Target, 3-hydroxyanthranilate 3,4-dioxygenase from Alphaproteobacteria: MSKTQALEQTATEAGQKPAAFNLMKWIDENADRLRPPTAAHTIFKLDDFMITVVGGPNRRTDYHVNPTEEFFFQLKGNMTLRIQHEGKPHDVVIGEGSIYTLPADVPHSPMRSENTVGLIVERIRKAGQLDTHRWYCQSCNHVLFEKTVQIEVIERDMPPVFDAYYSKPDNQVCSSCGHVNPGRPPAK

Starting minibinder: MMTFEELNERMEILKKFVDKYGFEEQKKESEKLAEDIKNADGEDLEELIRQLEDLGESAIFSFENQ

Predicted structure:
């Protein structure tokens, strides 16, 4: 997650004054960074929270369980945030210009389309605040696999979670209904 | 806030990740960035940190959204 461009606009150096960051101008100038492979960019990483701009498309089958709350704001186009609500999947459509606040510990899976731009605010985790990634059976919603991890360096700490799920084909076979769920996506 | 020593450590982590999961363009970028960091003499720290973070974000997004 990159913080350097936004942080360089603060008045932390001699001779520079505090200044606002023109987010919409940055988005207009950096559209290529909001498409795969680079479709997310952290604008600010502060002491207590971070602000990230996220484009699309994406495709994912896991749900994320964040121990902290998240804020969503769709700047361009719509997204769908699939959540687990009362034991069932539920789709929350967040339209352009709309905001949504997600409580801590609600399993969620973002579904973002091409040419959309969202803003996410989430808290910086403290030690002991752990993230979980969880897969649900697409047929019956039984939990197939989950793993909880302390994220300190995302490039080191997150991939083993996904490898643990995908490396054993039995993880994709639902123990409740027998449905065979998707395995590791084809190579990039 | 990141020192050059920390930048080197983070670059090694990023390179391992990109070598295993990255697209060819990301692998080329990681090799160039690792060399740039190795050859830096202290003047480009903020720019090198930005490049590391940008590449990391790209690679993680690609990995998550396979």
């Amino acid at each position: 997650m990159s913080k350097t461009q936004a942080l360089e606009q603060t008045a932390t150096e001699a001779g520079q004054k505090p200044a606002a960051f023109n987010l919409m101008k940055w988005i207009d100038e950096n559209a290529d960074r909001l498409r795969p492979p680079t479709a997310a960019h952290t604008i600010f990483k502060l002491d207590d929270f971070m602000i990230t701009v996220v484009g699309g498309p994406n495709r994912r089958t896991d749900y994320h369980v964040n121990p902290t709350e998240e804020f969503f704001f769709q700047l361009k186009g719509n997204m769908t945030l699939r959540i687990q609500h009362e034991g069932k999947p539920h789709d929350v459509v967040i339209g352009e210009g709309s905001i949504y606040t997600l409580p801590a510990d609600v399993p969620h899976s973002p579904m973002r389309s091409e040419n959309t731009v969202g803003l996410i605010v989430e808290r910086i985790r403290k030690a002991g605040q752990l993230d979980t990634h969880r897969w649900y059976c697409q047929s019956c919603n039984h939990v197939l696999f989950e793993k909880t991890v302390q994220i300190e360096v995302i490039e080191r700490d997150m991939p083993p979670v996904f490898d643990a799920y995908y490396s054993k084909p039995d993880n994709q076979v639902c123990s409740s209904c027998g449905h065979v769920n998707p395995g590791r996506p084809p190579a990039k | 806030m990141m020192t050059f020593e920390e930048l080197n450590e983070r670059m090694e982590i990023l390179k391992k990740f990109v070598d295993k999961y990255g697209f060819e363009e990301q692998k080329k970028e990681s090799e160039k960035l690792a060399e740039d960091i190795k050859n830096a003499d202290g003047e480009d720290l903020e720019e090198l940190i930005r490049q590391l973070e940008d590449l990391g974000e790209s690679a993680i997004f690609s990995f998550e959204n396979q």

The binder's first and third helices face two parts of the target: the helical stretch around V153 to D163, and a neighboring surface that includes R33, the P37 loop, strand residues A40 to T42, and R60. All structures and outcomes here are computed, with no affinity measured. Each candidate carries replacements in the binder and is compared with the incumbent, the best design so far.

Binder I13, in the first helix, lies against target V153, E155 and R156. Is I13L predicted to weaken binding?

Result: Yes, and the starting design stays. Leucine reaches only V153, and binder E57 loses its hydrogen bonds to target T42, though a few contacts form elsewhere. Moving the side chain's branch point probably spoils the fit.

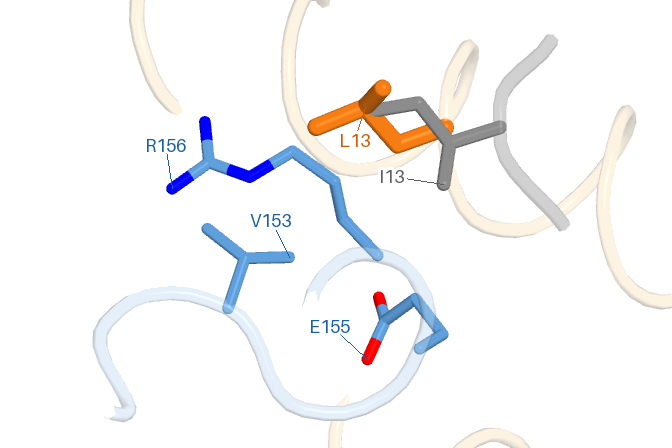
I13L beside target V153, E155 and R156, with the old side chain gray, the new one orange and target residues blue. In every panel, a dashed line is a polar contact in that particular model; the discussion ignores those that don't recur across predictions.

Binder E64, in the third helix, forms a salt bridge with target R60 and touches M158. Is E64F likely to harm binding?

Result: No, it is predicted to help, and E64F is carried forward. The binder shifts, and phenylalanine meets target R60, I154, M158 and F162. Covering this largely nonpolar patch apparently outweighs the lost salt bridge.

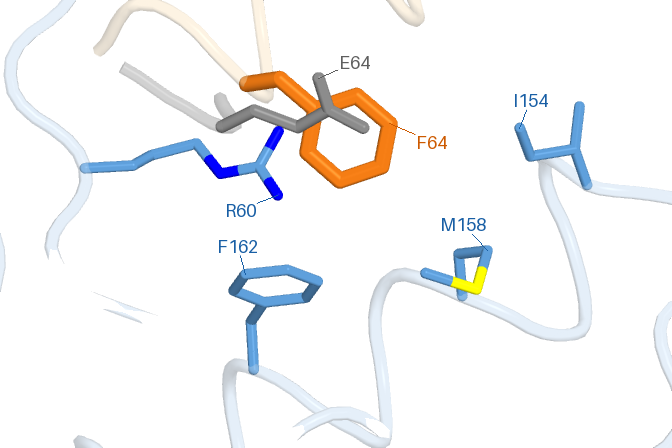
E64F with target R60, I154, M158 and F162.

Binder F61, in the third helix, rests against target T38 and A40. With F61W, would the complex be more or less stable?

Result: About equally stable in the prediction, so the incumbent stays. The larger ring keeps both contacts and reaches target V54. There seems to be room for it, but little reward.

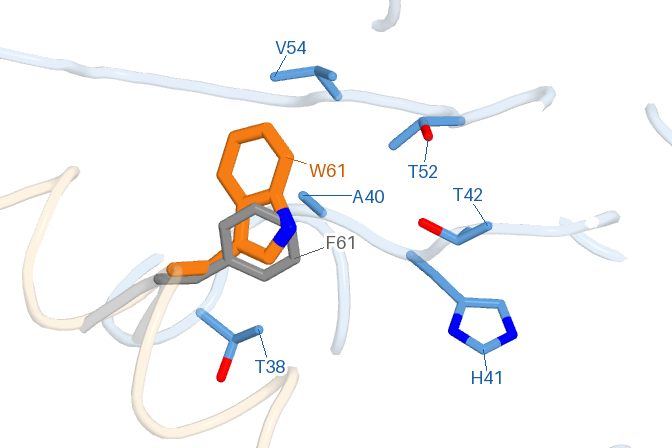
F61W with target T38, A40, H41, T42, T52 and V54.

In the first helix, binder R10 touches target V153 and pairs with E155, while K20 pairs with target D163. Binder F63, in the third, meets target P159 and F162. Do R10E, K20R and F63L together improve recognition?

Result: No, predicted recognition is far worse, and the incumbent stays. The candidate has no reliable placement on the target. Glutamate may repel target E155, and leucine may cover the nonpolar patch less well, but the effects cannot be separated.

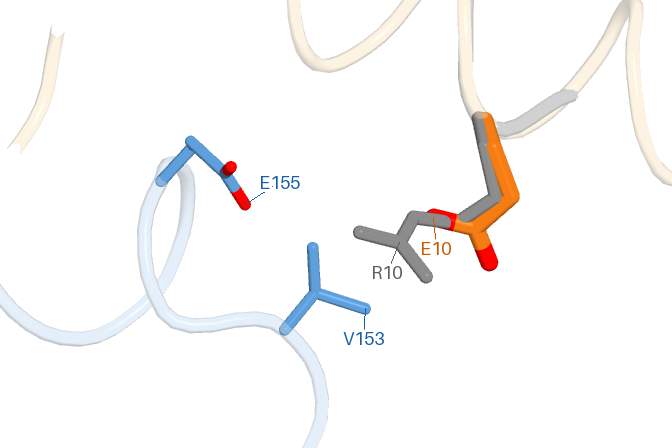
R10E, laid onto the earlier design's pose, with target V153 and E155.

In the third helix, binder S58 grazes target T38, and F61 contacts T38 and A40. Which binds more tightly, the candidate with S58H and F61W or the incumbent?

Result: The candidate is predicted to, and both replacements are kept. Histidine lies against target R33 and T38 and hydrogen-bonds to T38. Tryptophan again reaches target V54, and binder D54 gains a salt bridge with target R33. Since F61W alone was neutral, histidine's longer polar reach probably supplies the gain, possibly helped by tryptophan.

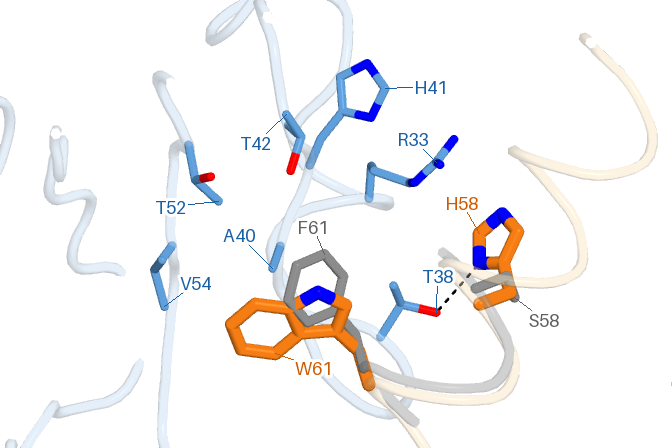
S58H and F61W with target R33, T38, A40, H41, T42, T52 and V54.

Also in the third helix, binder L52 has no lasting target contact, while I60 touches target I154. Do L52I and I60M weaken binding?

Result: Yes, in the prediction, so neither is kept. I52 remains off the interface and methionine still meets target I154, but binder W61 loses target V54, and binder N65 loses its hydrogen bond to the target's P37 backbone. Flexible methionine may brace the helix less well, though neither replacement is isolated.

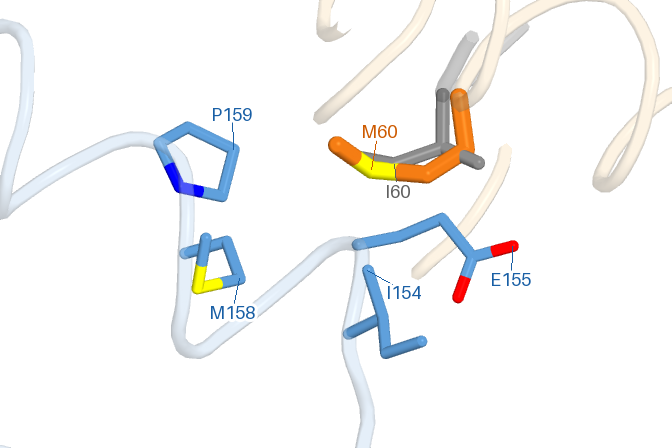
I60M with target I154, E155, M158 and P159.

Binder E43 sits in a loop off the interface. Binder E57, in the third helix, pairs with target R33 and hydrogen-bonds to H41 and the T42 backbone. Are E43D and E57S likely to be harmful?

Result: Yes, binding is predicted to suffer, and the incumbent stays. D43 makes no steady contact, and serine only brushes target H41 and T42. Binder W61 trades target V54 for T52. Serine is probably too short, and lacks the charge, to sustain glutamate's network.

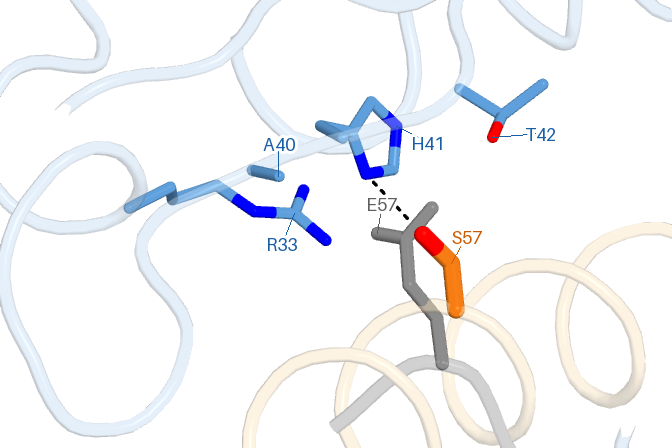
E57S with target R33, A40, H41 and T42.

Binder R10 contacts target V153 and pairs with E155, loop residue F23 touches target P37, and L52 lies off the interface. With R10Y, F23L and L52I, would the complex be more or less stable?

Result: More stable, as modelled, and all three are carried forward. Tyrosine lies along target V153 and E155, swapping the salt bridge for a hydrogen bond. L23 keeps the contact with target P37, and I52 makes none. A ring with a polar tip may suit this mixed surface, but the credit belongs to the set.

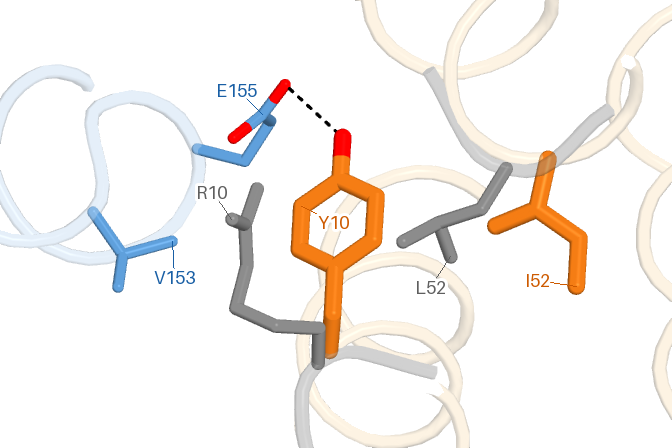
R10Y and L52I, with target V153 and E155.

Binder E29, in the second helix, has no steady target contact. W61 covers target T38, A40 and V54, and F64 covers target R60, I154, M158 and F162. Do E29L, W61F and F64K improve recognition?

Result: No, predicted recognition falls sharply, with no dependable binding pose, and the incumbent stays. Phenylalanine served at position 61 earlier, so suspicion falls on lysine, which removes a ring and brings positive charge near target R60. That remains an inference.

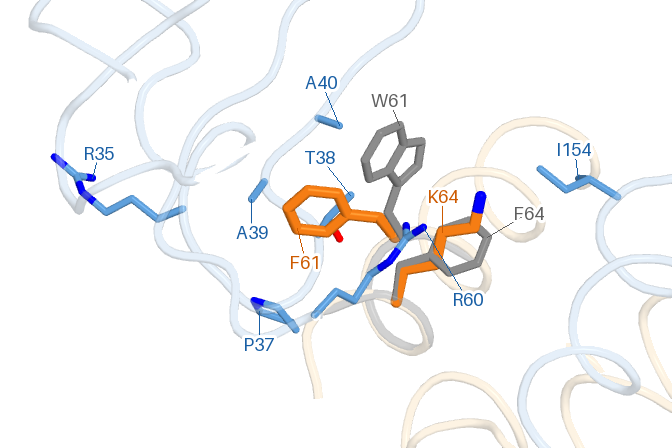
F64K and W61F, laid onto the earlier design's pose, with target R35, P37, T38, A39, A40, R60 and I154.

Along the first helix, binder Y10 contacts target V153 and E155, L14 skims E155, and F17 meets E155 and P159. Which binds more tightly, the candidate with Y10N, L14M and F17L or the incumbent?

Result: The incumbent, by a wide predicted margin, and it stays. The candidate finds no convincing position. Losing both aromatic rings plausibly leaves this helix too little contact surface, although no single replacement can be blamed.

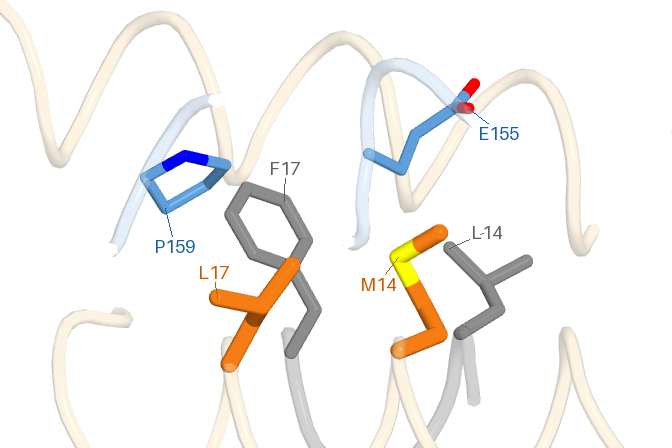
F17L and L14M with target E155 and P159.

Binder F64 fills the patch formed by target R60, I154, M158 and F162. Does F64N weaken binding?

Result: Yes, weaker binding is predicted, and F64 stays. Asparagine hydrogen-bonds to target R60 but gives up the other three residues. As with the original glutamate, a polar link to R60 seems worth less than nonpolar coverage.

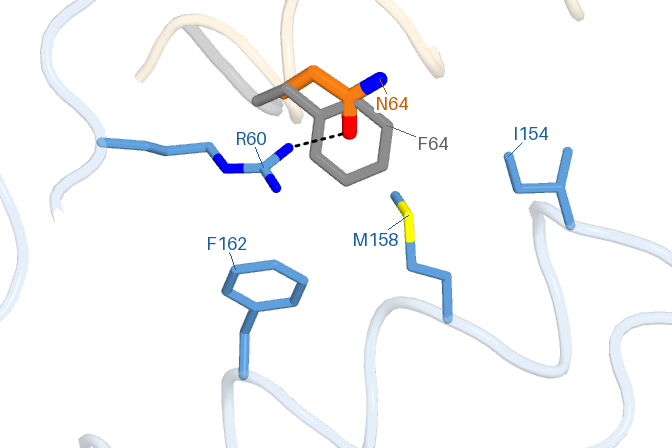
F64N with target R60, I154, M158 and F162.

Binder E31, in the second helix, lies off the interface, while E57 links target R33, H41 and T42. Are E31D and E57S likely to harm binding?

Result: Yes, likely harmful, and the incumbent stays. D31 makes no steady contact, and serine has only glancing contact with target T38 and A40 to T42. The same loss with a different companion replacement strengthens the case against E57S.

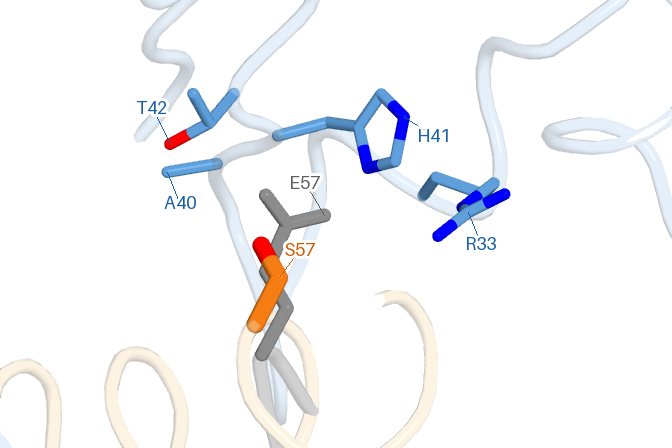
E57S with target R33, A40, H41 and T42.

Binder N8, in the first helix, makes no steady target contact. With N8K, would the complex be more or less stable?

Result: About equally stable, as computed, so N8 stays. Binder I13 loses contact with target E155, and lysine finds no partner, which probably explains why the added charge matters little.

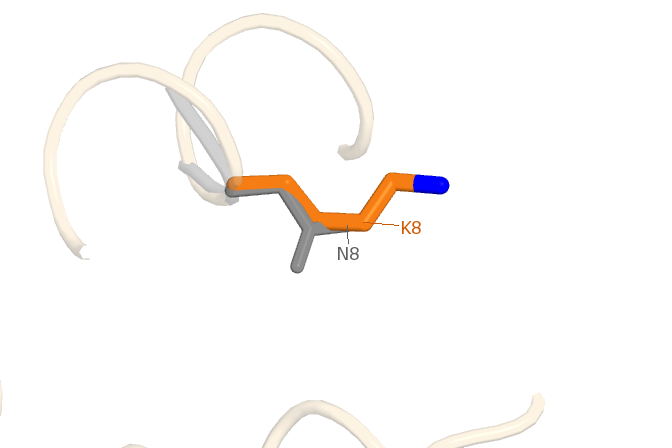
N8K, with no target residue close enough to be drawn.

Binder L23 touches target P37, binder D54 and E57 both pair with target R33, and E57 also bonds to target H41 and T42. Do L23V, D54N and E57I improve recognition?

Result: No, predicted recognition is much worse, and the incumbent stays. The binder shifts: valine misses target P37, asparagine hardly reaches R33, and isoleucine only skims T38 to H41. Binder H58 loses its hydrogen bond to target T38, and binder K20 its salt bridge with target D163. Removing both acids near R33 may unseat the third helix.

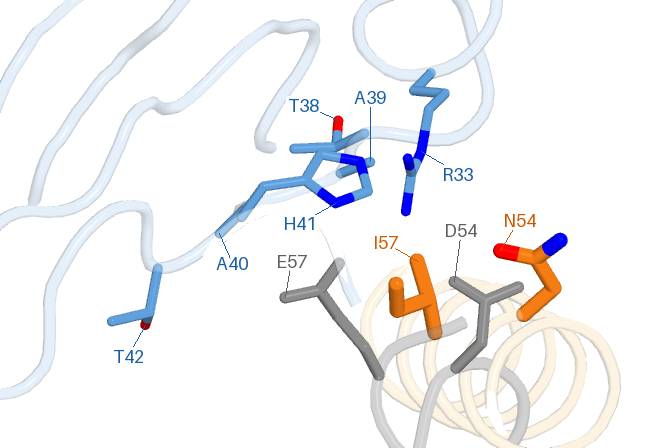
E57I and D54N with target R33, T38, A39, A40, H41 and T42.

Binder I13 contacts target V153, E155 and R156, and E57 bridges target R33, H41 and T42. Which binds more tightly, the candidate with I13V and E57H or the incumbent?

Result: The incumbent is predicted to bind far more tightly, and it stays. Valine loses target V153. Histidine hydrogen-bonds to target H41 and the A40 and T42 backbone, but the R33 salt bridge disappears. Hydrogen bonds may not substitute for that charge, though valine could share the blame.

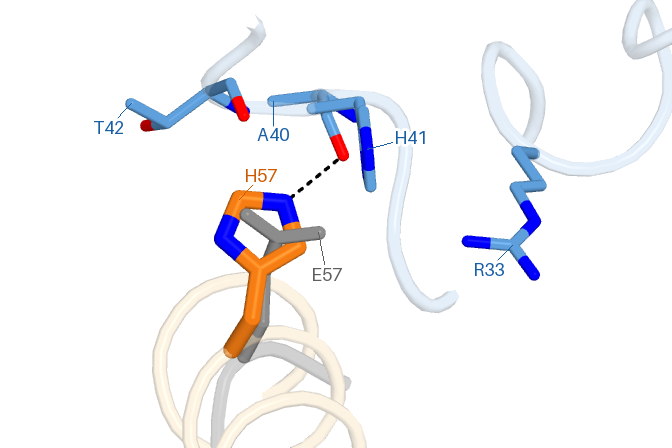
E57H with target R33, A40, H41 and T42.

The best design overall carries R10Y, F23L, L52I, S58H, F61W and E64F. Its modelled interface is confident, and it is predicted to bind far better than the starting design.

Final sequence: MMTFEELNEYMEILKKFVDKYGLEEQKKESEKLAEDIKNADGEDLEELIRQIEDLGEHAIWSFFNQ

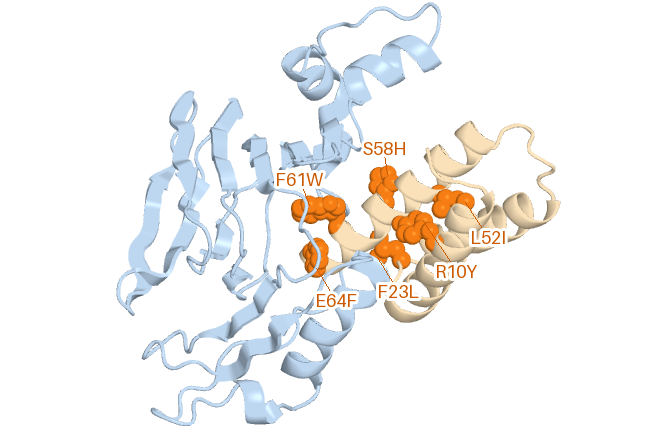
The final complex, with the target pale blue, the binder pale orange and side chains that differ from the start as orange spheres.

For this target, the predictions favor nonpolar coverage of the helical stretch and polar partners around R33. The clearest preference is phenylalanine at binder position 64, against target I154, M158 and F162, alongside binder I60 and F63. In the first helix, the favored design sets Y10, I13 and F17 against target V153 to P159, while K20 and Y21 engage target D163.

Near target R33, H41 and T42, the predictions favor glutamate at binder position 57, supported by D54 and by H58, which also bonds to target T38. Either phenylalanine or tryptophan fits at binder position 61. They disfavor polar residues at 64, leucine at 13 and, on evidence from combined replacements, removing the acid at 57 or stripping rings from the first helix.